The target was acylphosphatase from Rhodococcus jostii.

Target sequence: MERMTAWVHGFVQGVGFRWWTRARALELGLVGYAANQKDGRVLVIAEGPRDKLETLLTLLRSGDTPGAVDLVVEQWDSARGDLTGFVER

Starting minibinder sequence: MSDSERDRAIDKLIEEVAKEYYKNGGGSEETKIEAYREVVRRMKATDEDEKFAIFWLVKKRFKELKNQ

This is the structural model for those sequences.
Amino acid sequence: MERMTAWVHGFVQGVGFRWWTRARALELGLVGYAANQKDGRVLVIAEGPRDKLETLLTLLRSGDTPGAVDLVVEQWDSARGDLTGFVER
Amino acid sequence: MSDSERDRAIDKLIEEVAKEYYKNGGGSEETKIEAYREVVRRMKATDEDEKFAIFWLVKKRFKELKNQ
């Protein structure tokens, strides 16, 4: 079980992006959250199997999302195991 | 209803409503807005992020129907 921290840049706030991310993450069995940042980014924290996390990352970069993603910067860690469900923050 | 069940219900409803509205009114912006409003009404959607996502999904479905 791993943890992905993804910083999503673009026109990604106020466009349904967090809802979409949550829906995709739930389908993949991931836990975590998507949170609007004050600087206009969306932070995505996800924990689960690496292959499912890589699938979510591919979807975030797919060009088939609400809004318009310009760049995703990701960081990988071991899962902390302190999250349940996937929510919008 | 769980979050996953609600998400699937929204997707199913969008497919049904978009197909019906496209068949009757084509791909105009007015018809897309009417389909969006019907989905929001039937899902009792109040969250703004969810409503934005619904509209994006409706527009995407209309584009898919146009390409059939």

All structures and outcomes described here were computed predictions, and none was measured.

## Variant 1: position 7

With the substitution of D to W at position 7, in the binder's first helix, predicted affinity decreased slightly. D7 had rested against target W19 and A23 and formed a salt bridge with R22. The indole reached further, to target L26 and E27, but gave up that bridge, and binder D49 also lost its pairing with target R18. The added surface apparently did not repay these changes, and the starting design remained the parent sequence.

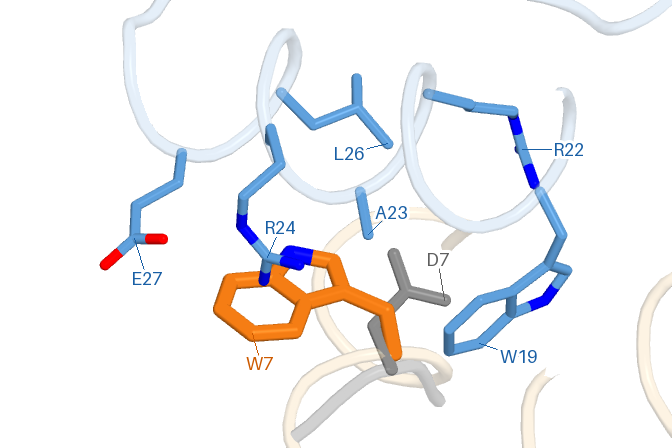
D to W at position 7 near target W19, R22, A23, L26 and E27, with the old side chain gray, the new one orange and target residues blue. Throughout, dashed lines are the polar contacts of just the one model drawn; the text counts only contacts that most of the models share.

## Variant 2: positions 11 and 52

Introduced together, D to E at position 11 and F to A at position 52 were a large improvement for predicted binding. In the first helix, the longer E11 remained near the like charge of target E27, but now reached W19 and formed a salt bridge with R24. In the third helix, A52 kept the contact with target V15 and lost that with G14. The new charge pair offered a plausible explanation, although neither substitution was tested alone. This variant became the parent sequence.

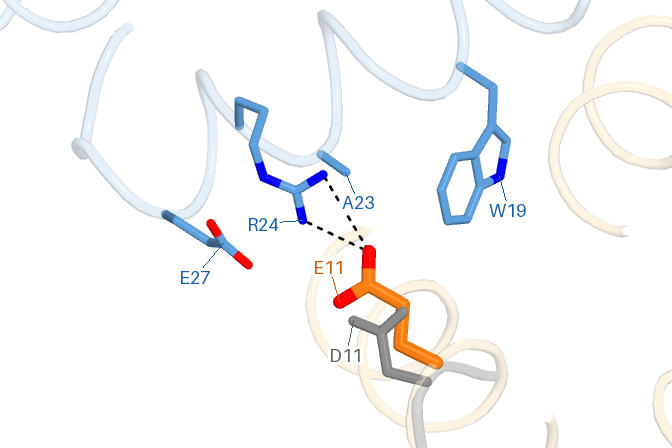
D to E at position 11, with target W19, A23, R24 and E27.

## Variant 3: positions 7 and 49

The pairing of D to A at position 7 with D to Q at position 49 was of interest because it impaired modelled binding. Each removed a salt bridge, to target R22 and R18 respectively. In the third helix, Q49 still hydrogen-bonded to the backbone of target G16, but no longer to that of W19. This comparison alone could not apportion the cost, and the pair was not retained.

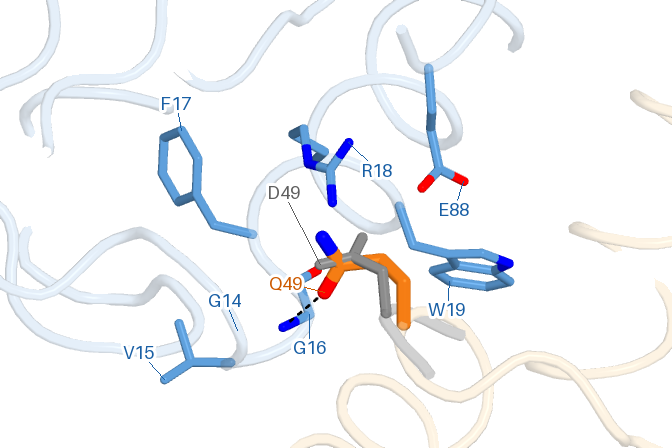
D to Q at position 49, with target G16, R18, W19 and E88.

## Variant 4: position 49

When D to F was made at position 49, the binder was predicted to bind far worse, and it could not be placed reliably on the target. D49 had bonded to the backbone of target G16 and W19 and paired with R18, at the start of a helix, where exposed amide groups generally favor a carboxylate. A bulky phenyl ring could supply neither interaction, which probably explained the result. The parent sequence was kept.

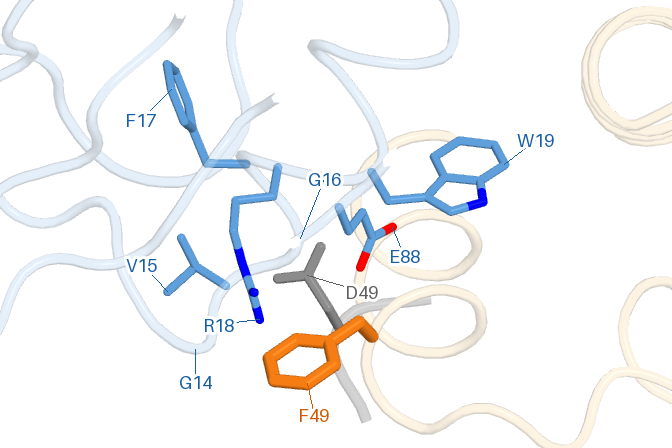
D to F at position 49, with target residues G14 to W19 and E88.

## Variant 5: position 52

With A to S at position 52, the modelled grip on the target neither tightened nor loosened appreciably. Serine lay against target V15 as alanine had, and its hydroxyl gained no partner on the target. Binder W56 lost its hydrogen bond to the backbone of target T65 at little apparent cost. The parent sequence retained alanine.

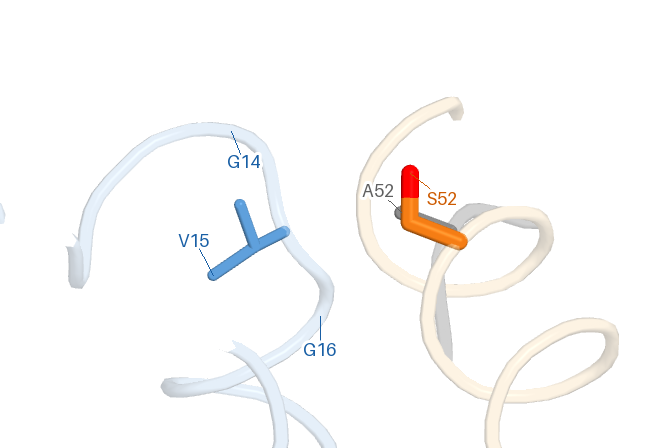
A to S at position 52, beside target G14, V15 and G16.

## Variant 6: positions 7, 52 and 53

After D to F at position 7, A to W at position 52 and A to V at position 53, expected affinity fell sharply. F7 exchanged the salt bridge to target R22 for contacts with L26 and E27, while W52 bonded to the backbone of target G14. V53 still met target G16 and W19, but binder D49 lost its hydrogen bond to G16. Added bulk may have disturbed the seating of the third helix, although no single substitution could be blamed. All three were discarded.

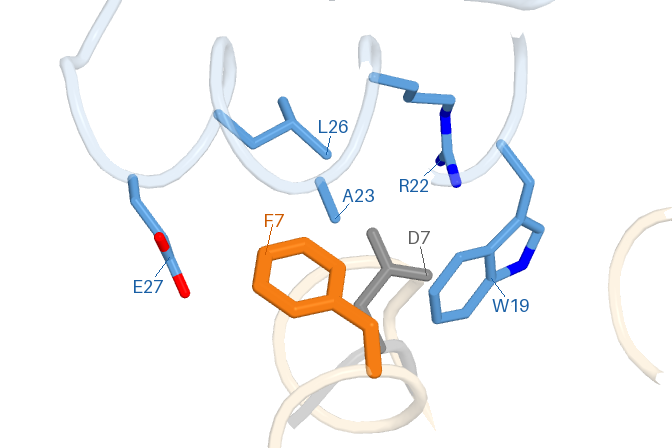
D to F at position 7, with target W19, R22, A23, L26 and E27.

## Variant 7: position 53

Introduced alone, A to S at position 53 was a severe setback for predicted binding and left no dependable model of the complex. The methyl group of A53, in the third helix, had fitted against target G16 and W19. Such a close site probably had little room for a hydroxyl, which is also costly to bury without a partner. The parent sequence was unchanged.

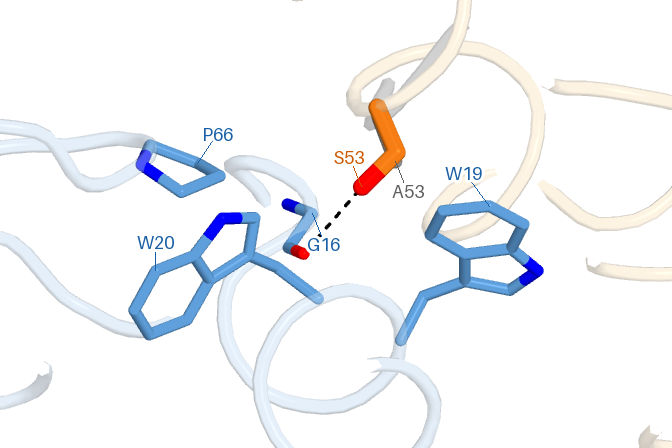
A to S at position 53, among target G16, W19, W20 and P66.

## Variant 8: position 56

W to N at position 56 merited attention because it greatly impaired computed binding. From the third helix, the tryptophan had covered target W20, D64, T65 and P66 and bonded to the T65 backbone. Asparagine retained only P66 and added a bond to the backbone of target V15, while binder D49 lost its hold on target G16. In this background, the ring seemed to help keep the helix seated. The substitution was not carried forward.

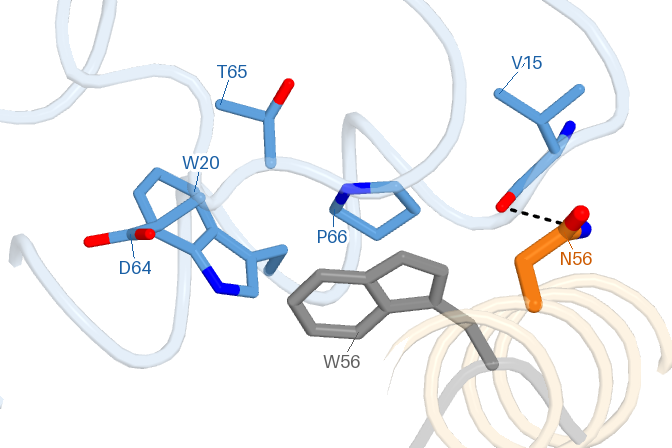
W to N at position 56, with target V15, W20, D64, T65 and P66.

## Variant 9: position 7

When D to A at position 7 was made by itself, the binder was predicted to bind better. Alanine kept only the contact with target W19, but binder D3, already paired with target R22, now also lay against it. A small nonpolar group may have suited the surface of W19 better than a carboxylate. The result also pointed to Q49 as the liability in variant 3. This variant became the parent sequence.

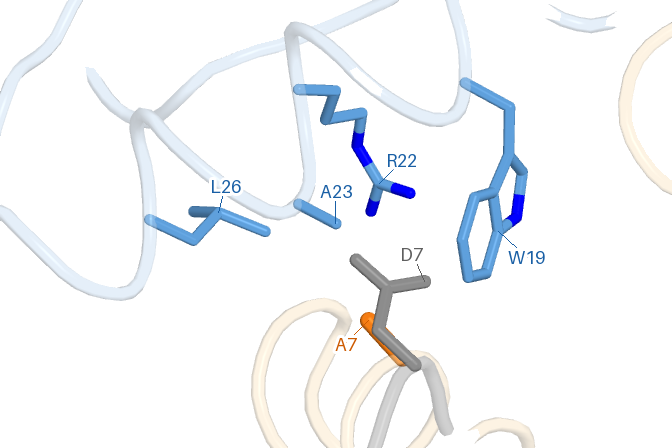
D to A at position 7, with target W19, R22, A23 and L26.

## Variant 10: positions 50 and 53

With E to Y at position 50 and A to S at position 53, the predicted grip loosened greatly, and the bound arrangement became uncertain. E50, in the third helix, had both touched and hydrogen-bonded to target W19, which binder A53 also contacted. Because S53 had already been highly unfavorable alone, the effect of tyrosine could not be judged. Neither was retained.

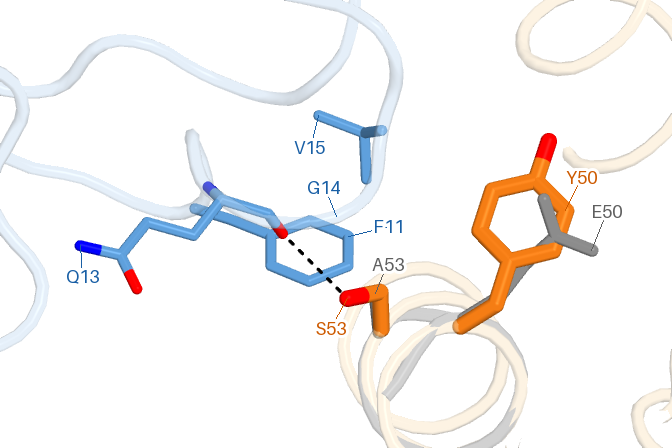
A to S at position 53 and E to Y at position 50, with the old binder superposed on the new pose and target F11, Q13, G14 and V15 drawn.

## Variant 11: positions 3, 52 and 60

Following D to E at position 3, A to M at position 52 and K to H at position 60, computed affinity decreased. E3, early in the first helix, kept its salt bridge to target R22 and added a hydrogen bond through its own backbone. M52 still contacted target V15. In the third helix, H60 replaced a salt bridge to target D64 with a hydrogen bond and close contact. Losing that charge pair may have contributed, but its effect was not isolated. The parent sequence stood.

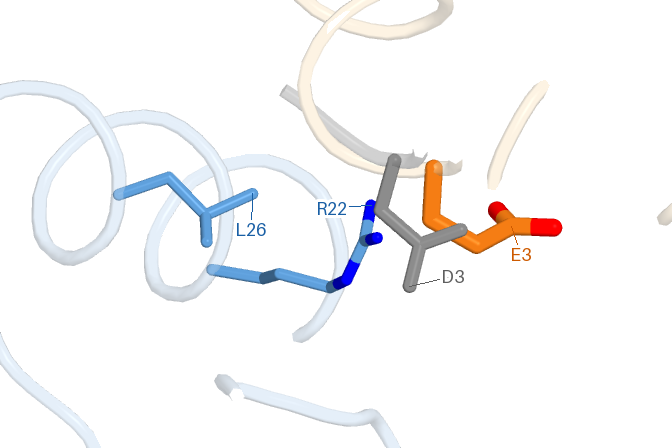
D to E at position 3, beside target R22 and L26.

## Variant 12: positions 49, 52 and 56

Introduced jointly, D to Q at position 49, A to N at position 52 and W to S at position 56 were roughly neutral for predicted binding. Q49 lost the bonds to the target backbone and held R18 by a hydrogen bond instead of a salt bridge. N52 and S56 bonded to the backbones of target G14 and G67, respectively. The binder also shifted, bringing its R8 against target R24 and E27. This rearrangement may have offset the loss of D49 and W56, but the variant was not adopted.

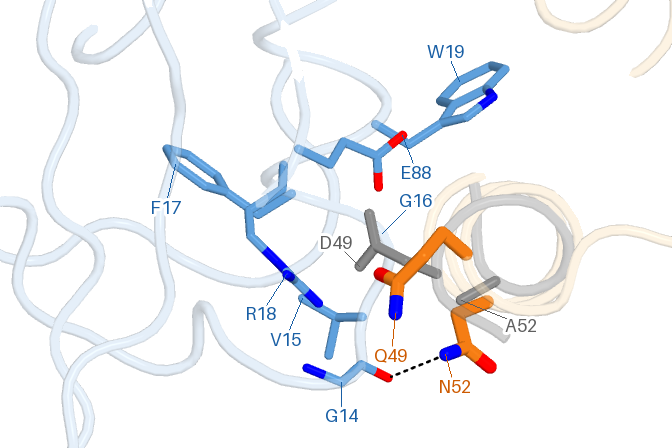
D to Q at position 49 and A to N at position 52, with target G14, V15, R18 and E88.

## Variant 13: positions 47, 49 and 56

The combination of D to Y at position 47, D to E at position 49 and W to Q at position 56 deserved a look because it slightly improved modelled binding. In a binder loop, Y47 replaced a like charge near target E88 with a hydrogen bond and also touched W19. E49 kept the salt bridge to target R18 and bonded to the backbone of G16, F17 and R18. Q56 lay against target V15 and P66.

Elsewhere, binder R8 gained a salt bridge to target E27, while binder K60 lost its bridge to target D64. The gains together perhaps outweighed the missing indole, and all three substitutions entered the parent sequence.

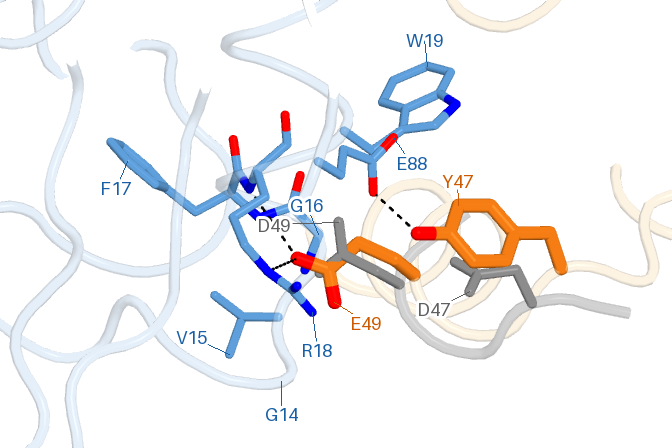
D to E at position 49 and D to Y at position 47, with target G16, F17, R18, W19 and E88.

## Variant 14: position 8

When R to K was made at position 8, in the first helix, the binder was expected to bind about equally well. Lysine still touched target E27, but lost both the salt bridge to it and the unfavorable proximity to target R24. These electrostatic changes may have roughly cancelled. The parent sequence kept arginine.

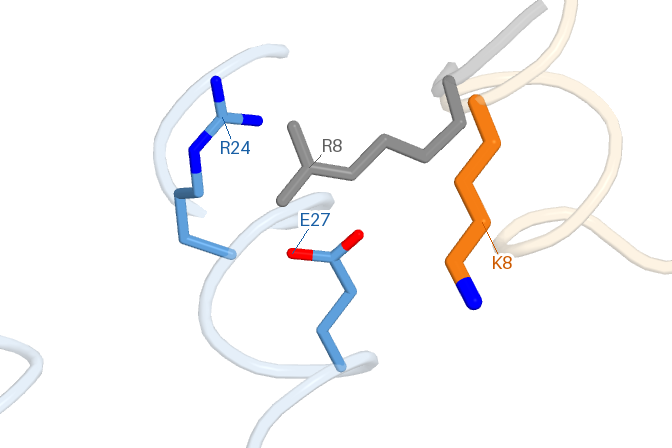
R to K at position 8, with target R24 and E27.

## Variant 15: positions 47, 49 and 52

With Y to D at position 47, E to Q at position 49 and A to N at position 52, the computed grip loosened greatly. D47 made no lasting contact with the target. Q49 hydrogen-bonded to target R18 and E88 but lacked the salt bridge and backbone bonds, while N52 bonded to the backbone of target G14. Weakening two neighboring attachment points at once probably accounted for the decline, although their shares were unresolved. The variant was set aside.

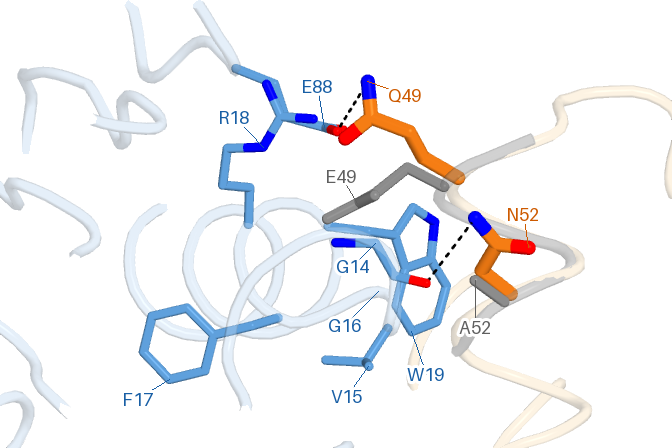
E to Q at position 49 and A to N at position 52, with target G14, G16, R18 and E88.

## Variant 16: positions 17 and 52

After V to L at position 17 and A to D at position 52, predicted affinity stayed about level. Binder position 17, in the first helix, made no persistent target contact with either side chain. D52 touched target G14 as well as V15, while binder E49 lost its bond to the backbone of target F17. These small changes appeared to balance, and neither substitution was kept.

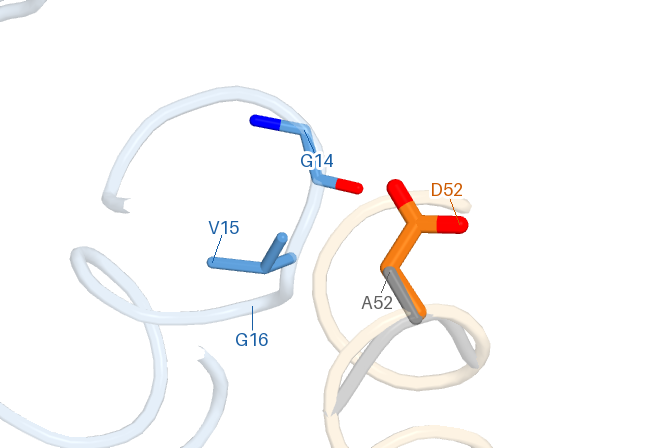
A to D at position 52, beside target G14, V15 and G16.

## The resulting design

Variant 13 was the best overall and was predicted to bind far better than the starting design. It carried the substituted residues A7, E11, Y47, E49, A52 and Q56.

Final sequence: MSDSERARAIEKLIEEVAKEYYKNGGGSEETKIEAYREVVRRMKATYEEEKAAIFQLVKKRFKELKNQ

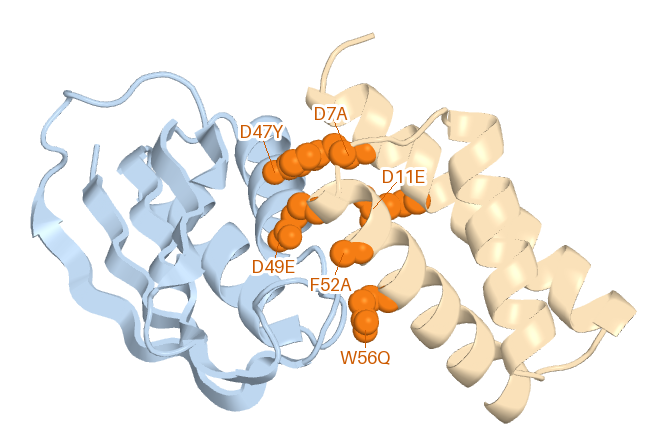
The final complex, with the target pale blue, the binder pale orange and side chains differing from the start shown as orange spheres.

The predictions favored a binder that surrounded target W19, here with A7, I10, Y47, E49, E50 and A53. At binder position 49 they favored an acidic residue able to engage both target R18 and the adjacent backbone. Phenylalanine was strongly disfavored there, and glutamine broke even only in a combination that shifted the binder. Alanine was preferred at position 53, where even serine was very costly, and at position 7, where no variant with an aromatic ring improved.

Around this center, the preferred design paired binder D3, E11 and R8 with target R22, R24 and E27, respectively, and offered target E88 a tyrosine rather than an acid, although lysine served about as well at position 8. Position 52, facing target V15, accepted alanine or serine, and every variant with a large residue there, always alongside other differences, trailed its alanine counterpart. At position 56, beside target P66, smaller polar residues replaced tryptophan without loss only when accompanied by other substitutions. Above all, the predictions argued against enlarging A53, removing the carboxylate at position 49, or giving up W56 without compensating contacts.